Scientist: The surface this nanobody covers is a largely hydrophobic stretch of helix, together with nearby loops carrying prolines and polar residues. It belongs to a DUF7742 domain-containing protein from Rhodobacterales.

The target sequence is: MRPVQLADLEIAARVVAAQPAPARRAMVKLLCDQADMADIYRLGCGLAHPKFGTGTLMSAAMKHPQPVKPATSEPAFLTSLALLCAHLGGITPVDM

The starting nanobody is: EVQLVESGGGLVQAGGSLRLSCVASGISLADGFLAWYRQPPGNERDWVATIDGDDTYYADSVKGRFTVSRDNAKNTLYLQMNSLEPEDTATYYCWDYMEAIWGQGTLVTVSS

The two are predicted to dock like this:
Amino acid sequence: MRPVQLADLEIAARVVAAQPAPARRAMVKLLCDQADMADIYRLGCGLAHPKFGTGTLMSAAMKHPQPVKPATSEPAFLTSLALLCAHLGGITPVDM
Amino acid sequence: EVQLVESGGGLVQAGGSLRLSCVASGISLADGFLAWYRQPPGNERDWVATIDGDDTYYADSVKGRFTVSRDNAKNTLYLQMNSLEPEDTATYYCWDYMEAIWGQGTLVTVSS
């Protein structure tokens, strides 16, 4: 995927936090994989991926259902942000 | 072309049951990561249930009343809705996380 900015993390963490807690790790992996697929697609043909965006984490996350309201539970957002950072840093979240 | 098509909506009395179907074409739903969402009249889409492989998850408001399942032979996602309440009135959508696509929706109206 393209370099991750703070705005990417905020948007992706809101999408992850909207999922049921047991599904959040799977959602993190999926968003990152979709951003990677879009980046590879863009590098190969110069176009945005029709489903997964421009290769940024934000553009992949924006394809998913947005929260009905901004994540109102601060723990759900913070937990989701931590899962994203752990995945991007190559850290197993078992100790988190 | 990848498509999801919902069906099975209609008018039902409170306490009744309906089963919704979401038929996929152009993709396989086997071991898929899929969800049901609903949009009440005049409101935003709310999460209802998710299936991820064999794991299922439910919103608190539907837990114990609704069941999500998949039939791989028919390439179809189901939502069995029991003990329906007027508050369950909405347009129901299936969502495929992996393909990032919605179905067109099916309307469920629960009358008191």

How do they fit together?

Colleague: Every structure and every gain, loss or tie I describe is a computational estimate, not a measurement. Numbering runs sequentially along each chain, without an antibody scheme. The binder's Phe33 lies on Met27 and Leu30 of the target helix, and its Tyr57 on target Pro20 and Pro22. CDR3 makes polar contacts with target Gln19, Gln34 and Lys51, while the framework covers target Pro20, Pro65 and Val68.

Scientist: Does Ala100Leu, in CDR3, turn this into a better or a worse binder?

Colleague: A better binder, by prediction. Alanine only grazes target Phe52, Lys63 and His64, whereas leucine rests against them, probably filling space that alanine leaves empty. Binder Trp95 loses its contact with target His64, but this mutant becomes the best design so far.

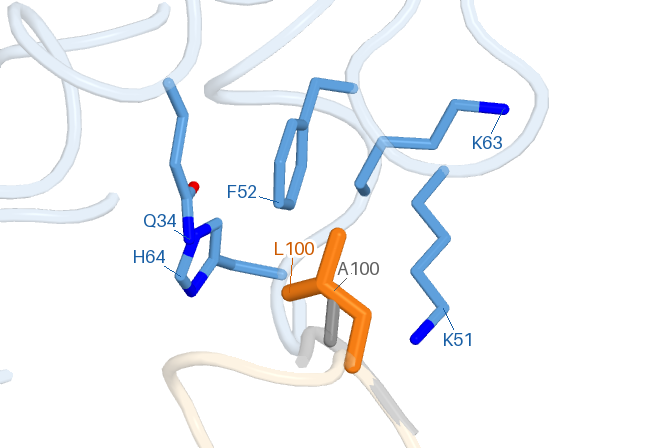
Ala100Leu, with the old side chain in gray, the new one in orange, and target residues including Phe52, Lys63 and His64 in blue. Throughout, dashed lines are the polar contacts of just the one model drawn; a bond that most other predictions lack is treated as absent in the text.

Scientist: Is a mutant with Thr56Ile and Met98Tyr better, worse or the same as the best design so far?

Colleague: Better in the predictions, and both mutations are kept. In CDR3, Met98 skims target Leu30, Gln34 and Phe52, while tyrosine settles onto Leu30. Position 56, in CDR2, has no lasting target contact with either side chain. A ring against leucine is a plausible gain, but the mutations arrive together, so neither can take the credit.

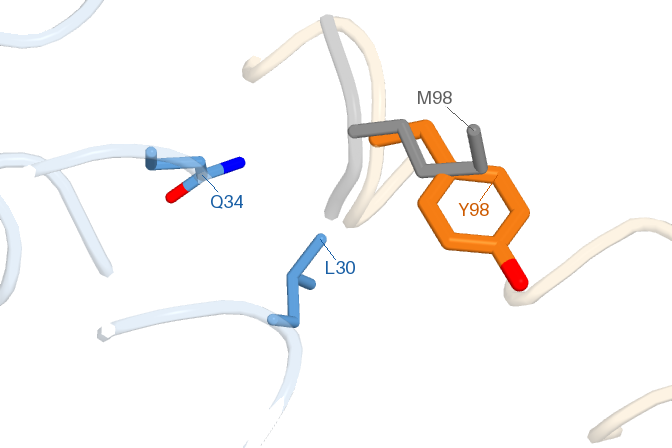
Met98Tyr beside target Leu30 and Gln34.

Scientist: Can I order Phe33Leu without worrying about losing binding?

Colleague: No, predicted binding drops sharply. This CDR1 phenylalanine covers target Met27 and Leu30, and with leucine the nanobody cannot be placed reliably on the target. Leucine is hydrophobic too, so the patch seems to need the ring's breadth. Phe33 stays.

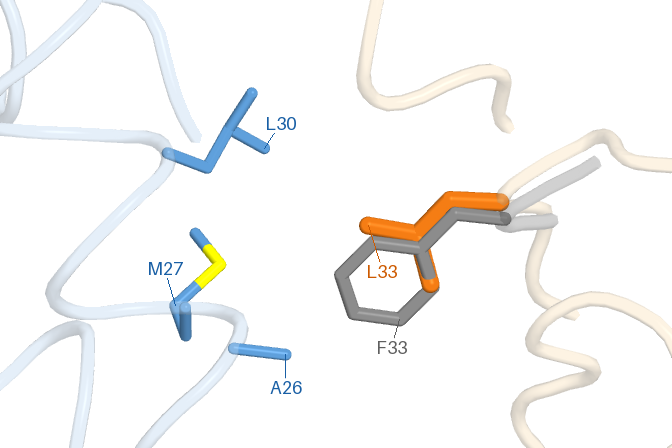
Phe33Leu beside target Ala26, Met27 and Leu30.

Scientist: Imagine a version that differs from the best design so far only by Glu99Tyr. How would its affinity compare?

Colleague: Its predicted affinity is lower. Glu99, in CDR3, forms a salt bridge with target Lys51. Tyrosine leaves a backbone hydrogen bond to that lysine, which apparently cannot replace the attraction of opposite charges, so glutamate remains.

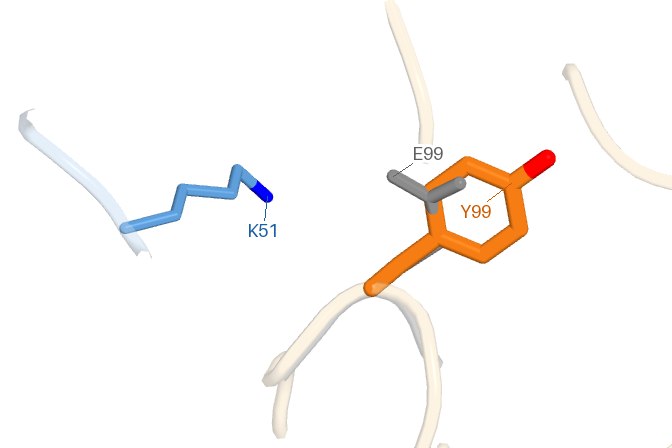
Glu99Tyr beside target Lys51.

Scientist: Does Tyr57Ala make a better or a worse binder?

Colleague: A worse one, as modelled. The CDR2 tyrosine spans target Pro20 and Pro22, while alanine reaches only Pro20. Aromatic rings stack well against proline, and losing that surface is the likely cost. Tyr57 is retained.

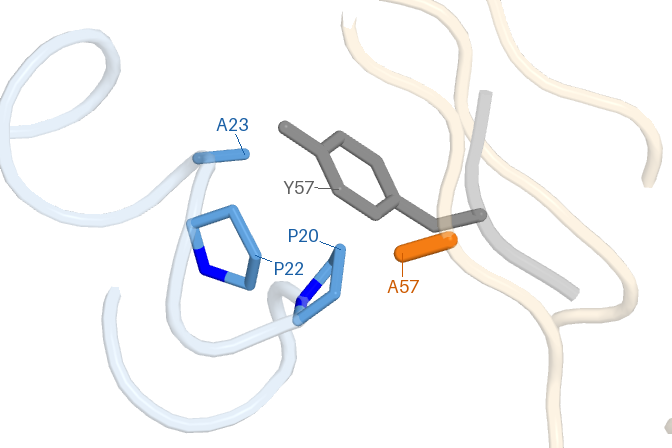
Tyr57Ala beside target Pro20, Pro22 and Ala23.

Scientist: Is the Glu99Arg mutant better, worse or the same for binding the target?

Colleague: It is predicted to be far worse. The salt bridge to target Lys51 loses its acidic partner, and no dependable bound arrangement emerges. Arginine would put a positive charge near another, which may explain why it fares worse than neutral tyrosine. Glu99 stays.

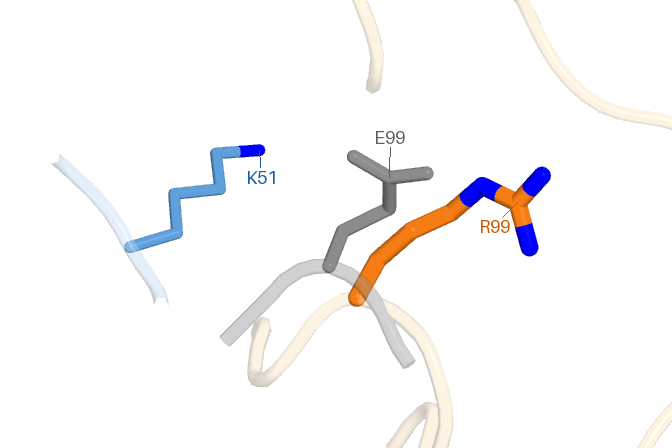
Glu99Arg beside target Lys51.

Scientist: Can I order Leu100Phe and expect binding to hold?

Colleague: No, expect a large drop. Leucine fits against target Phe52, Lys63 and His64, but phenylalanine gives no trustworthy complex, so there are no new contacts to inspect. My inference is that a wide, rigid ring does not fit there. Leucine is kept.

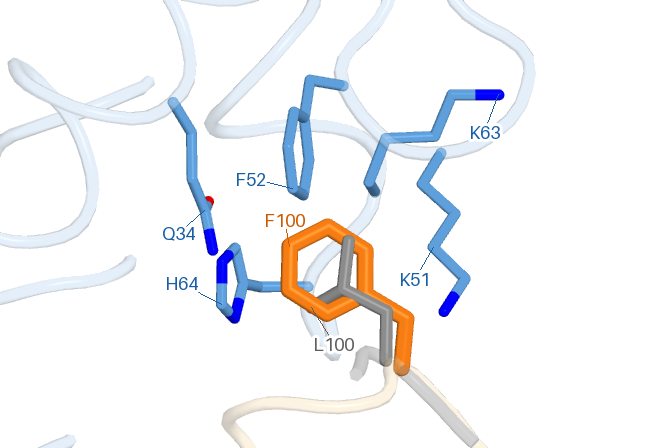
Leu100Phe among target residues including Phe52, Lys63 and His64.

Scientist: Suppose the only difference is Tyr97Phe, in CDR3. How does affinity compare?

Colleague: Computed affinity is higher, making this the best design so far. The ring still lies against target Gln19 and Met27, and the residue makes a backbone hydrogen bond to target Gln34. Removing the hydroxyl costs its hydrogen bond to Gln19, but binder Tyr37 and Thr50 now bond to that glutamine, and binder Phe33 gains contact with target Ala26.

Scientist: So giving up a hydrogen bond can help?

Colleague: It can if the partner finds others. The hydroxyl may keep target Gln19 from a more favorable arrangement.

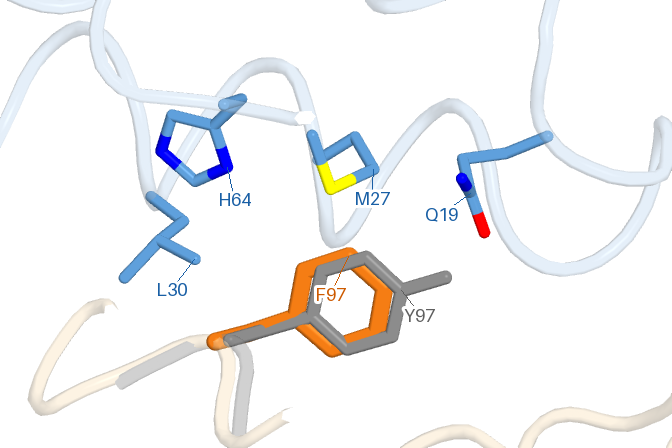
Tyr97Phe beside target Gln19, Met27, Leu30 and His64.

Scientist: Does Leu100Met give a better or a worse binder?

Colleague: A much worse binder, by prediction, so Leu100 stays. Methionine keeps leucine's contacts with target Phe52, Lys63 and His64 and adds Gln34 and Lys51. Elsewhere, though, binder Phe33 loses target Ala26, and binder Tyr37 loses its hydrogen bond to target Gln19. The longer, more flexible chain may shift the whole nanobody, so extra local contacts can mislead.

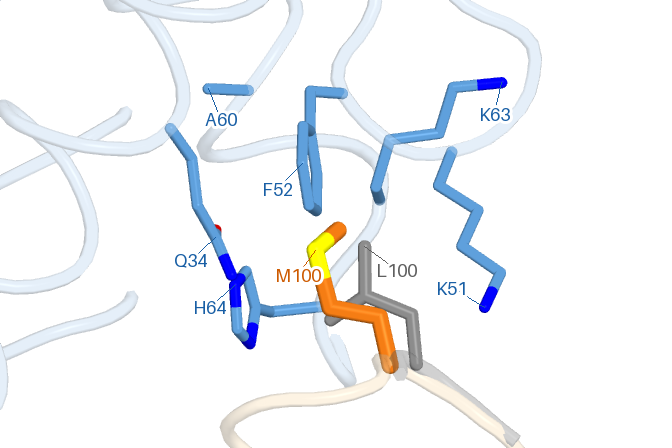
Leu100Met among target residues including Gln34, Lys51, Phe52, Lys63 and His64.

Scientist: Is Phe97Thr better, worse or the same as the best design so far?

Colleague: Worse, as computed. Phenylalanine lies against target Gln19 and Met27, while the small threonine only brushes Met27, Leu30, Gln34 and His64. The hydrogen bonds from binder Tyr37 and Thr50 to target Gln19 disappear, as does binder Phe33's contact with target Ala26. The ring seems to support its neighbors, and it stays.

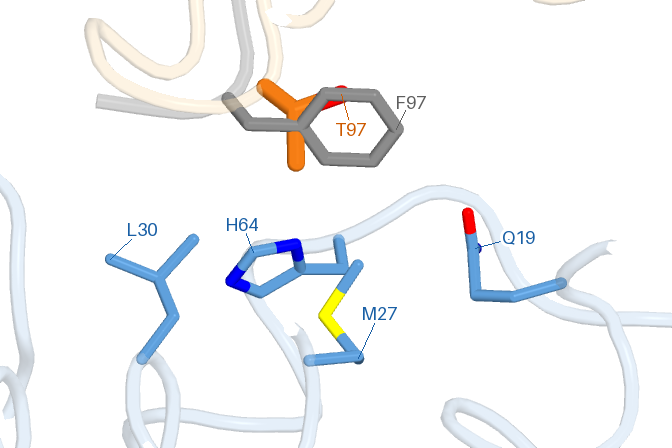
Phe97Thr beside target Gln19, Met27, Leu30 and His64.

Scientist: Can I order Asp52Leu, in CDR2, without risking binding?

Colleague: Yes, predicted binding improves greatly. Aspartate hardly reaches target Ala26, whereas leucine sits against both Ala23 and Ala26. Their methyl groups offer nothing to a charge, so a hydrophobic side chain probably suits this face of the helix much better. Binder Thr50 also gains target Pro20, while binder Tyr57 gives up a contact with target Ala23. This is now the best design so far.

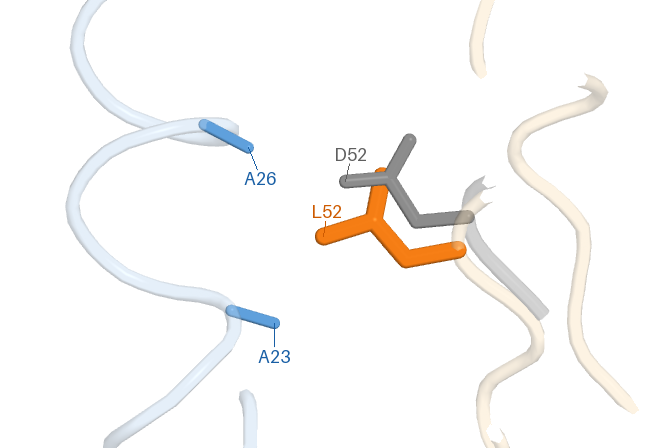
Asp52Leu beside target Ala23 and Ala26.

Scientist: Imagine that design with just Tyr98Lys and Leu100Ile added. How would its affinity compare?

Colleague: Predicted affinity is roughly unchanged, and neither mutation is carried forward. Position 98 trades its contact with target Leu30 for a backbone hydrogen bond to target Gln34. Isoleucine keeps leucine's partners and adds target Lys51, and binder Phe97 picks up target His64. Both mutations may be tolerated, or one may offset the other.

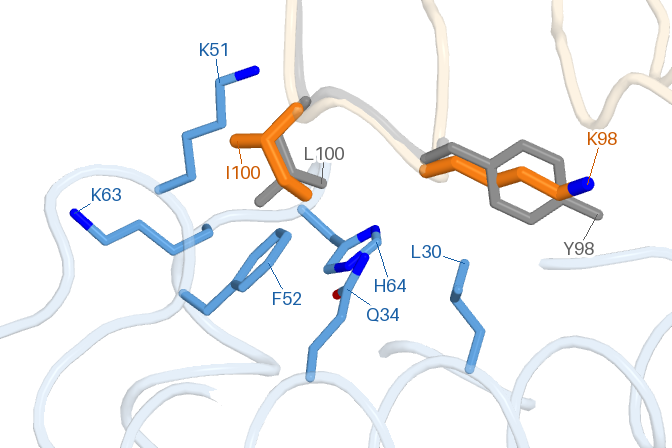
Leu100Ile and Tyr98Lys with target Leu30, Gln34, Lys51, Phe52, Lys63 and His64.

Scientist: Do Phe33Leu and Leu100Tyr together make a better or a worse binder?

Colleague: A far worse one in the predictions, so both are dropped. Binder Phe33 covers target Ala26, Met27 and Leu30, and binder Leu100 meets target Phe52, Lys63 and His64, but the mutant has no reliable placement. Phe33Leu is already very damaging alone, so this says little about tyrosine at 100.

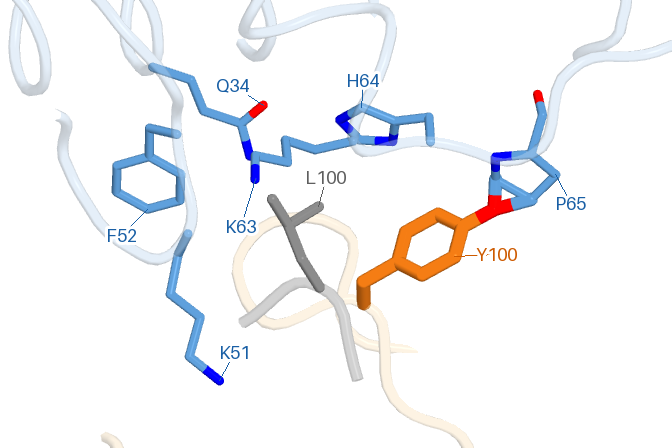
Leu100Tyr among target residues including Phe52, Lys63 and His64.

Scientist: Is a mutant with Phe97Thr and Leu100Trp better, worse or the same?

Colleague: Far worse, as modelled, and neither is kept. It replaces both the ring on target Gln19 and Met27 and the leucine beside target Phe52, and no convincing complex results. Threonine alone is unfavorable, and bulky tryptophan may add crowding, but its own effect is not isolated.

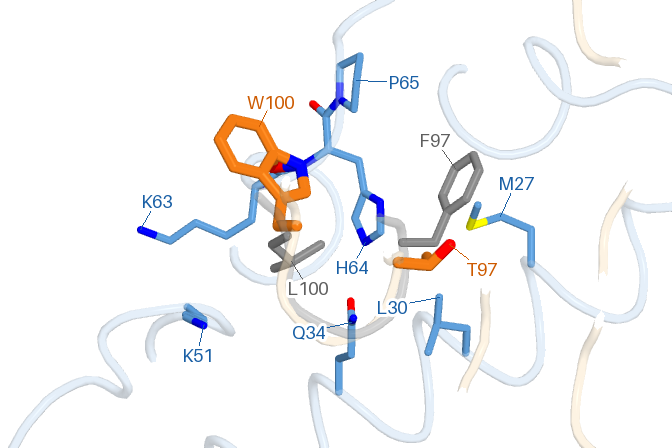
Leu100Trp and Phe97Thr among target residues including Met27, Gln34, Lys63 and His64.

Scientist: Can I order Leu52Phe in the binder without worrying about losing binding?

Colleague: No, binding is expected to drop. Leucine touches target Ala23 and Ala26, while phenylalanine keeps only Ala26, and binder Thr50 loses target Pro20. The ring is probably too bulky to lie as snugly on the helix, so Leu52 remains.

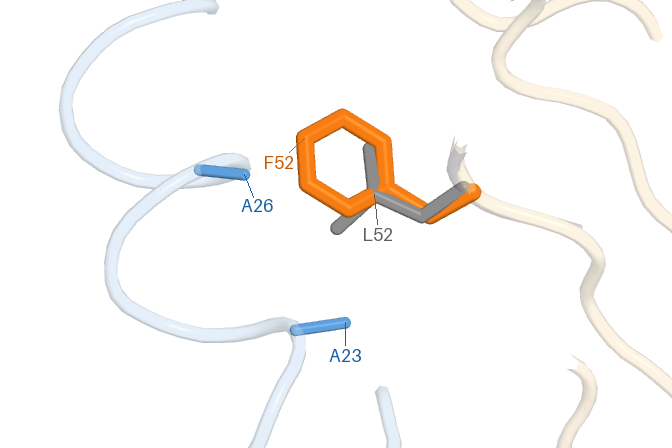
Leu52Phe beside target Ala23 and Ala26.

Scientist: If Leu100Pro is the only change to the best design so far, how does affinity compare?

Colleague: Modelled affinity is lower, and leucine stays. Proline still meets target Phe52, Lys63 and His64, and binder Phe97 gains target His64, so the contacts do not explain the loss. Proline's restricted backbone might strain CDR3.

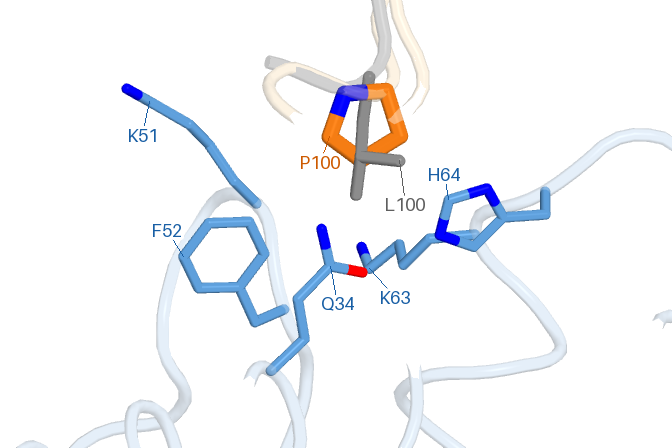
Leu100Pro among target residues including Phe52, Lys63 and His64.

Scientist: Which design comes out best overall?

Colleague: The one carrying Asp52Leu, Thr56Ile, Tyr97Phe, Met98Tyr and Ala100Leu. It is predicted to bind far better than the starting nanobody, and its interface is modelled with confidence.

Its sequence is: EVQLVESGGGLVQAGGSLRLSCVASGISLADGFLAWYRQPPGNERDWVATILGDDIYYADSVKGRFTVSRDNAKNTLYLQMNSLEPEDTATYYCWDFYELIWGQGTLVTVSS

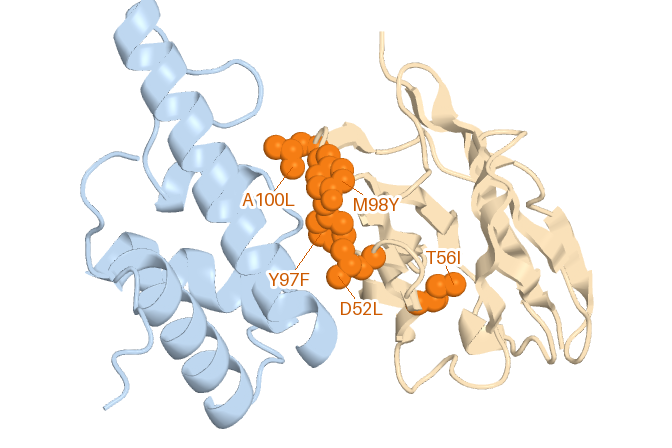
The whole final complex, with the target in pale blue, the binder in pale orange and the side chains that differ from the start as orange spheres.

Scientist: What does this target want from a binder?

Colleague: The predictions favor closely fitted hydrophobic side chains over the helix: phenylalanine at binder position 33 for target Ala26, Met27 and Leu30, and leucine at 52 for target Ala23 and Ala26. At 97 they favor phenylalanine against target Met27 and Gln19, with binder Tyr37 and Thr50 supplying the hydrogen bonds to that glutamine.

Around this core, they favor an aromatic ring at binder position 57 for target Pro20 and Pro22, glutamate at 99 for target Lys51, and a medium-sized, branched aliphatic residue at 100 for target Phe52, Lys63 and His64. That means leucine, or possibly isoleucine. Binder Tyr37, Trp95 and Trp102 also surround target Pro65, though no mutant tests them, and the preferences at 56 and 98 remain unresolved.

They disfavor shrinking the binder's rings at 33, 57 or 97, removing or reversing the charge at 99, placing aspartate or phenylalanine at 52, and using alanine, phenylalanine, methionine or proline at 100. On this surface, matching shape appears to count for more than adding bulk or contacts.